# Side-chain substitutions in a minibinder against a glyoxalase-family protein

The target is a glyoxalase/bleomycin resistance protein/dioxygenase, possibly one domain of it.

Target sequence: MTIPAIASAQLRIARPTDRLDEVVAFYVTAVGFVELGRFTDHDGFDGVMVGHPAASYHLEFTHAHGHRAGDAPSMDNLLVFYLPDKSDWNAAIQRFESADIKPVQSFNPYWDVNGKTYEDPDGYRIVIQHAAWVA

Starting minibinder, 68 residues: MKKLKLEKIEPVEANGKKYDILHLYTTNSKGKKVYVSVAIPRDSPWKFELTAFVDGKVKTYKQKLEKQ

The target site spans a helical face from Asp21 to Thr29, an exposed strand from Val34 to Arg38, the His52–Ala54 loop, and a patch from Arg95 to Ile101. Binder Ser37 and Ala39 pair with that strand through backbone hydrogen bonds to target Glu35.

All structures and binding changes here are computed, and none has been checked by experiment. Each mutant is built on and compared with the best design so far, called the working design. Substitutions always refer to the binder.

## 1. Thr51Tyr + Ala52Asp

Predicted binding is much weaker. In the binder's fourth strand, Thr51 rests on target Asp21, while Ala52 grazes target Ala25 and Thr29. The mutant cannot be placed reliably. A bulky ring and a new carboxylate may fit poorly against this acidic helix.

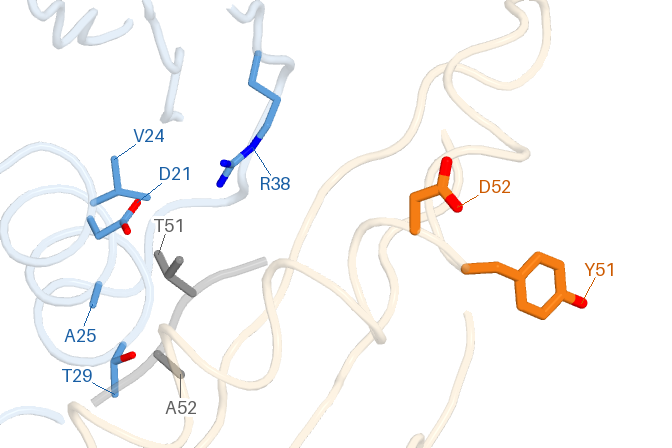
Thr51Tyr + Ala52Asp overlaid on the earlier pose near target Asp21, Ala25 and Thr29, with old side chains gray, new ones orange and target residues blue. Each close-up shows one of several predicted models, with close polar atoms joined by dashes; the text goes by what most predictions agree on, which may be fewer bonds.

## 2. Val36Ala + Thr60Lys

This pair is expected to enhance affinity. Lys60, in the fifth strand, forms a salt bridge with target Asp21, where threonine had no lasting contact. Ala36 gives up most of valine's packing on target Val28. Elsewhere, binder Glu10 gains a hydrogen bond to target His52, and binder Val34 meets target Thr29. These gains plausibly outweigh the loss, and both substitutions enter the working design.

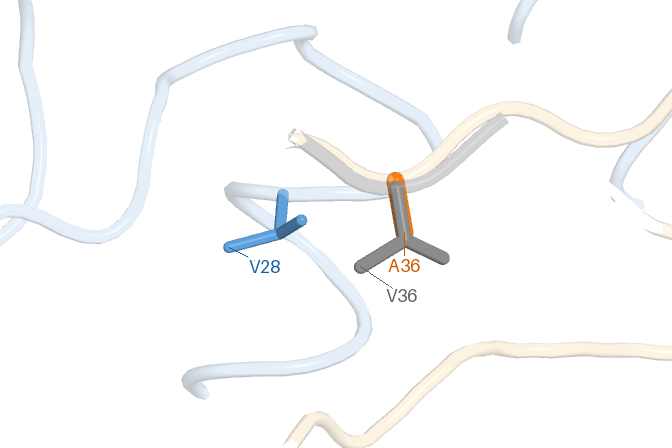
Val36Ala beside target Val28.

## 3. Asn15Ser + Val58Gly

The predicted effect is strongly negative. Loop position 15 makes no stable contact with either residue. Val58 covers target Asp21, Glu22 and Ala25, whereas glycine only brushes Ala25. Lost packing, along with glycine's poor fit in a strand, is the likelier cause.

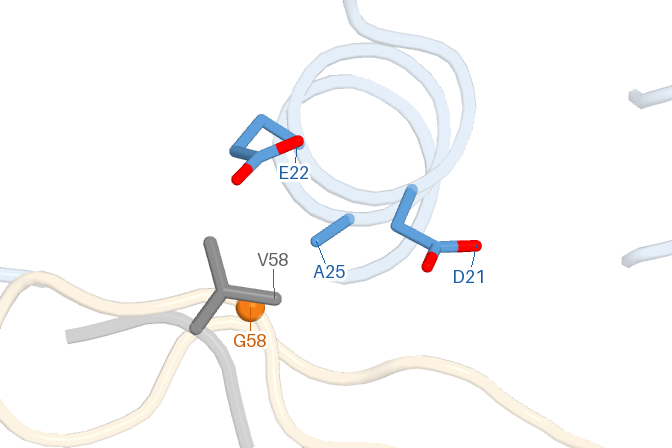
Val58Gly with target Asp21, Glu22 and Ala25.

## 4. Tyr35Phe + Phe53Leu

Predicted binding is stronger, so both are carried forward. Phe35 lacks the backbone hydrogen bond that Tyr35 makes with target Arg95. Leu53 keeps phenylalanine's backbone hydrogen bond to target Thr29 and its packing on Thr29 and Ile101, but leaves Ala25 and Phe26. Binder Asp55 also approaches the like-charged target Asp100. These contacts do not explain the gain, though leucine may sit with less strain.

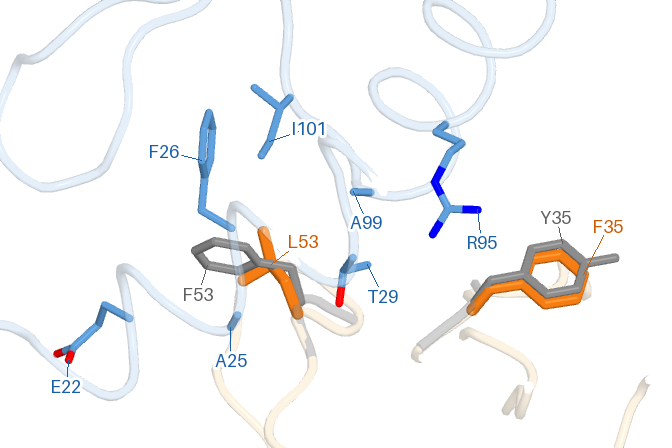
Phe53Leu and Tyr35Phe among target Ala25, Phe26, Thr29, Arg95 and Ile101.

## 5. Val12Ala + Lys60Tyr

The combination is predicted to be neutral, and the working design stays as it is. Position 12 shifts from target His52 to Pro53, and binder Ala14 loses target Ala54. Tyr60 trades the salt bridge for a glancing contact with target Arg38, suggesting that the bridge is dispensable.

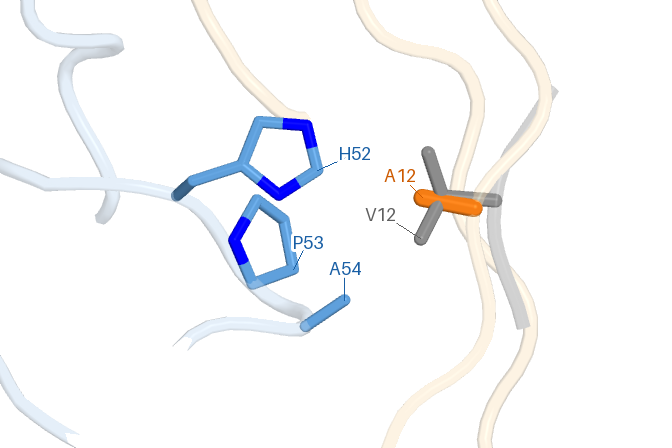
Val12Ala beside target His52, Pro53 and Ala54.

## 6. Lys32Asn + Glu49Leu

These changes are predicted to be highly deleterious. Both original residues are peripheral: Lys32 skims target Gln94 and Ser98, and Glu49 skims target Glu35 and Arg38. No dependable pose emerges for the mutant. Such light contacts do not account for that, although the charges might support the fold or long-range attraction.

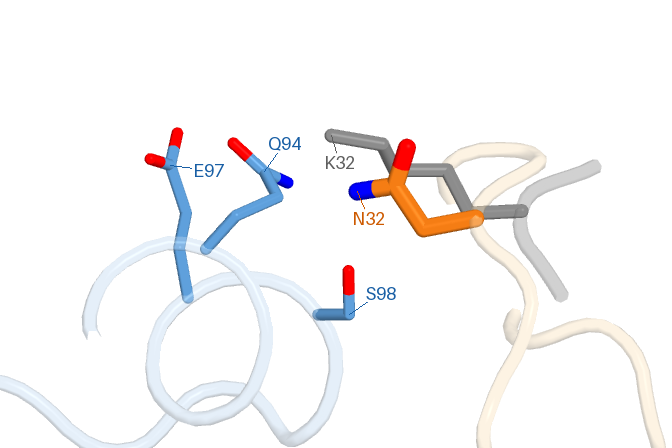
Lys32Asn near target Gln94, Glu97 and Ser98.

## 7. Leu53Tyr + Lys60Val

Predicted binding is weaker. Tyr53 adds target Ala25 and Phe26 to leucine's contacts, while Val60 loses the salt bridge and hardly reaches target Asp21. Binder Glu49 gains a backbone hydrogen bond with target Arg38, and binder Asp55 moves away from target Asp100. Since mutant 5 tolerates losing the bridge, the larger ring is a reasonable suspect.

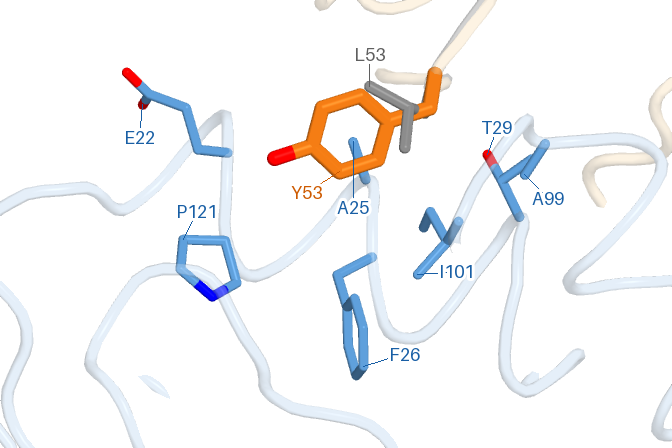
Leu53Tyr among target Ala25, Phe26, Thr29 and Ile101.

## 8. Val38Met + Leu53Glu

This mutant is expected to reduce affinity sharply. Met38 lies against target Glu35, as valine does. Glu53 retains the backbone hydrogen bond but loses the packing on target Thr29 and Ile101. A carboxylate probably suits this largely nonpolar patch badly, and separating binder Asp55 from target Asp100 does not compensate.

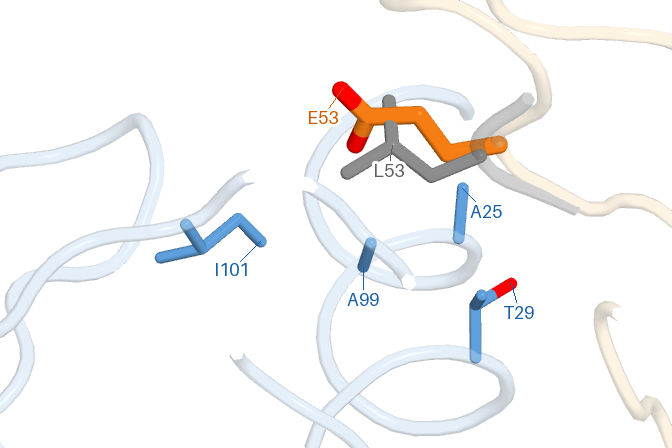
Leu53Glu near target Thr29 and Ile101.

## 9. Ile21Val + Thr51Ser

The predicted effect is positive, and both join the working design. Val21, in the second strand, keeps target Val34 and Pro53 but releases His52. Ser51 keeps target Ala25 and releases Asp21. Binder Ala39 now packs against target Leu36, so removing a carbon at each position may let the paired strands settle closer.

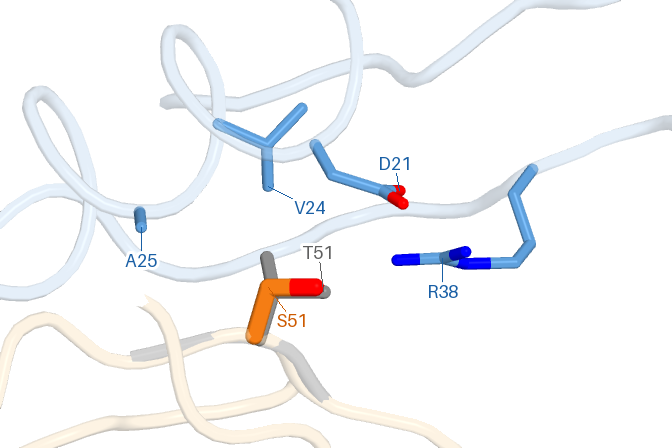
Thr51Ser with target Asp21, Val24, Ala25 and Arg38.

## 10. Val21Phe + Phe35Val

Predicted binding is far weaker. Phe21 regains target His52, Val35 restores a backbone hydrogen bond to target Arg95, and binder Ala14 reaches target Pro53. However, binder Glu10 loses its hydrogen bond to target His52, and binder Val38 leaves target Glu35. The ring at 21 may wedge the surfaces apart, though losing the ring at 35 could also matter.

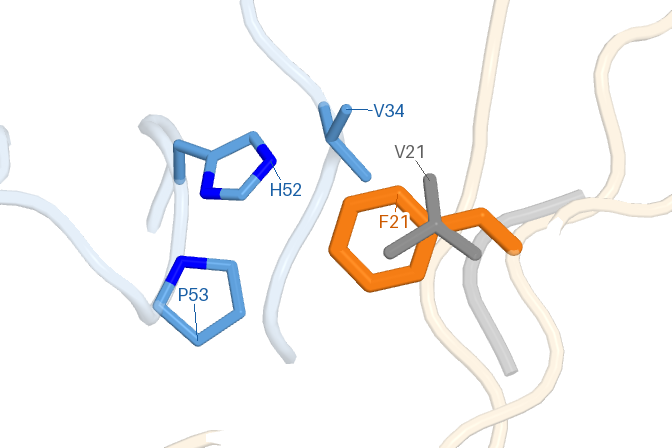
Val21Phe against target Val34, His52 and Pro53.

## 11. Ala14Tyr + Val38Leu

Together these are predicted to be deleterious. Tyr14, in the first strand, extends from target Ala54 onto Pro53, while Leu38 keeps valine's contact with target Glu35. Binder Val12 and Leu53 also pick up target Pro53 and Ala25, respectively. The added contacts leave the decline unexplained, but crowding is possible.

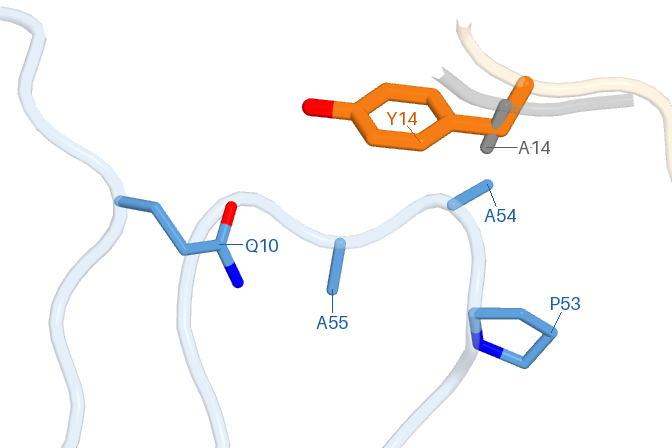
Ala14Tyr beside target Pro53 and Ala54.

## 12. Val12Glu + Val34Leu

The predicted effect is markedly negative. Binder Val12 normally sits on target His52, and binder Val34 on target Thr29, but the mutant has no trustworthy pose. Glutamate puts charge into a packing contact, and leucine changes the branching of a strand residue. Either could be responsible.

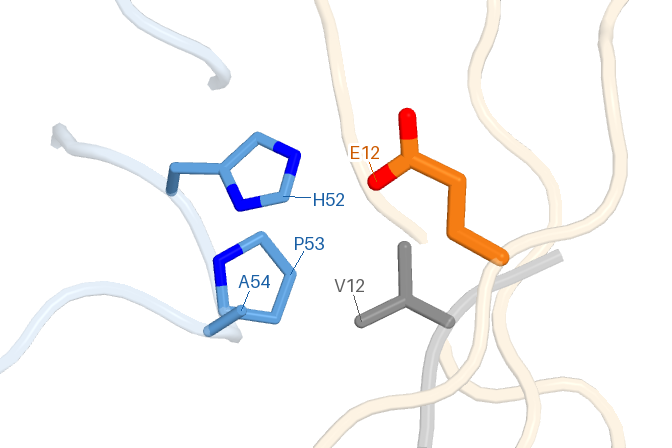
Val12Glu overlaid on the earlier pose near target His52, Pro53 and Ala54.

## 13. Glu7Ile + Leu53Tyr

The pair is expected to reduce affinity. Neither residue at position 7 contacts the target consistently. Tyr53 again reaches target Ala25 and Phe26, keeping Ile101 and the backbone hydrogen bond but losing its packing on Thr29. A second decline with a different partner strengthens the inference that leucine fits better than tyrosine.

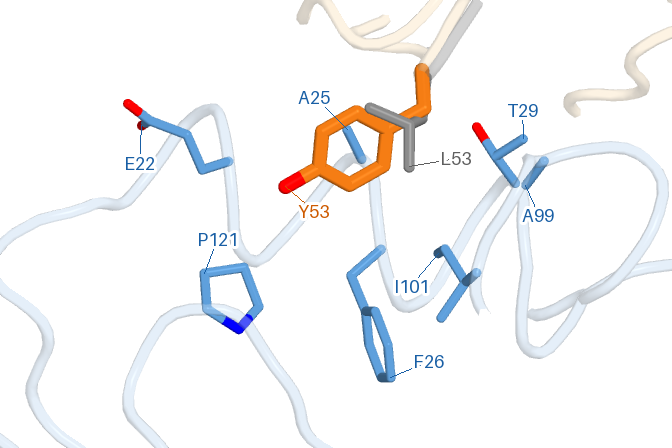
Leu53Tyr with target Ala25, Phe26, Thr29 and Ile101.

## 14. Glu49Asp + Val58Thr

Predicted binding is substantially weaker. Aspartate shortens a side chain that only just reaches target Glu35 and Arg38. Threonine preserves valine's shape but puts a hydroxyl into the packing on target Asp21, Glu22 and Ala25. The pose becomes too uncertain to interpret, and both positions have featured in earlier large drops, so neither can be singled out.

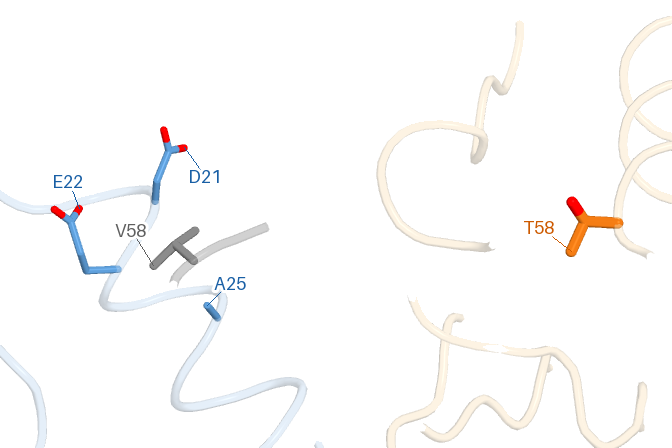
Val58Thr overlaid on the earlier pose beside target Asp21, Glu22 and Ala25.

## 15. Lys32Arg + Lys60Arg

Predicted binding is essentially unchanged, and neither is kept. Arg32 turns lysine's marginal contacts into a salt bridge with target Glu97 and packing on Ser98, while Arg60 loses the bridge to target Asp21. Binder Val12 gains target Pro53, and binder Ser51 loses target Ala25. The exchanges may simply cancel.

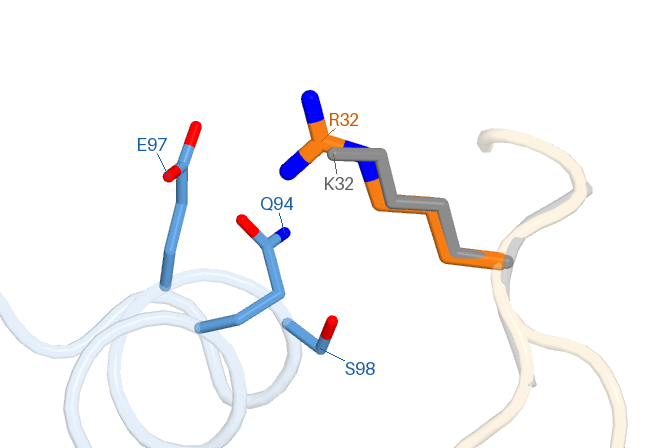
Lys32Arg near target Gln94, Glu97 and Ser98.

## 16. Glu10Ile + Ala14Val

The predicted effect is negative. Ile10 cannot make glutamate's hydrogen bond to target His52, while Val14 adds target Pro53 to its Ala54 contact. Binder Val12 slides from target His52 to Pro53, binder Tyr19 leaves that proline, and binder Asn28 loses a hydrogen bond to the target Ser98 backbone. These losses apparently outweigh a new salt bridge between binder Glu49 and target Arg38.

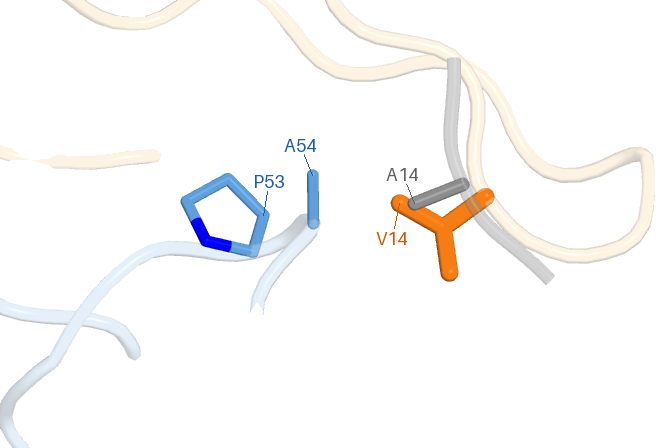
Ala14Val beside target Pro53 and Ala54.

## What the predictions favor

The best design is mutant 9, carrying Ile21Val + Tyr35Phe + Val36Ala + Thr51Ser + Phe53Leu + Thr60Lys. Its interface is modelled confidently, and its predicted binding is much stronger than that of the starting design.

Final sequence: MKKLKLEKIEPVEANGKKYDVLHLYTTNSKGKKVFASVAIPRDSPWKFELSALVDGKVKKYKQKLEKQ

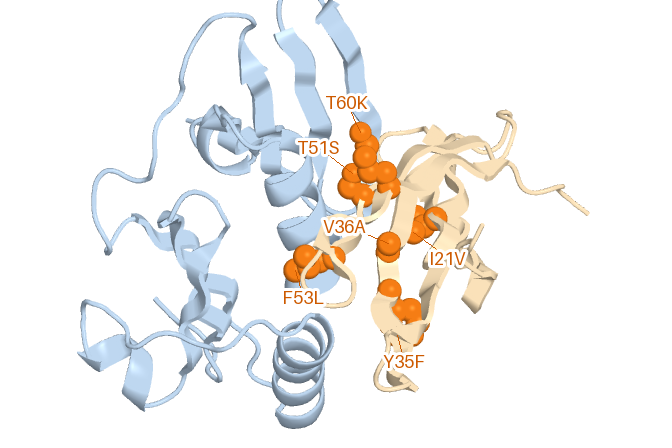
The final complex, with the target pale blue, the binder pale orange and side chains that differ from the start as orange spheres.

Because substitutions come in pairs, individual preferences are inferences. The predictions favor compact side chains around the strand pairing of binder Ser37 and Ala39 with target Glu35, with valine at binder 38. On the target's helical side, they favor a small Ser51, an aliphatic Leu53 against target Thr29 and Ile101, and a nonpolar Val58 over target Asp21, Glu22 and Ala25. Binder Lys60 complements target Asp21, though its salt bridge appears replaceable.

At the target's His52–Ala54 loop, the favored binder offers a hydrogen bond from Glu10, modest nonpolar residues at 12, 14 and 21, and Tyr19 against target Pro53. Binder Glu49 is best left alone, since both mutants that replace it lose a reliable pose.

The predictions argue against added bulk at binder positions 14, 21, 38, 51 and 53, acidic residues at 12, 52 and 53, and glycine or threonine at 58. Extra contacts often accompany weaker predicted binding here, so a close fit appears to matter more than a larger side chain.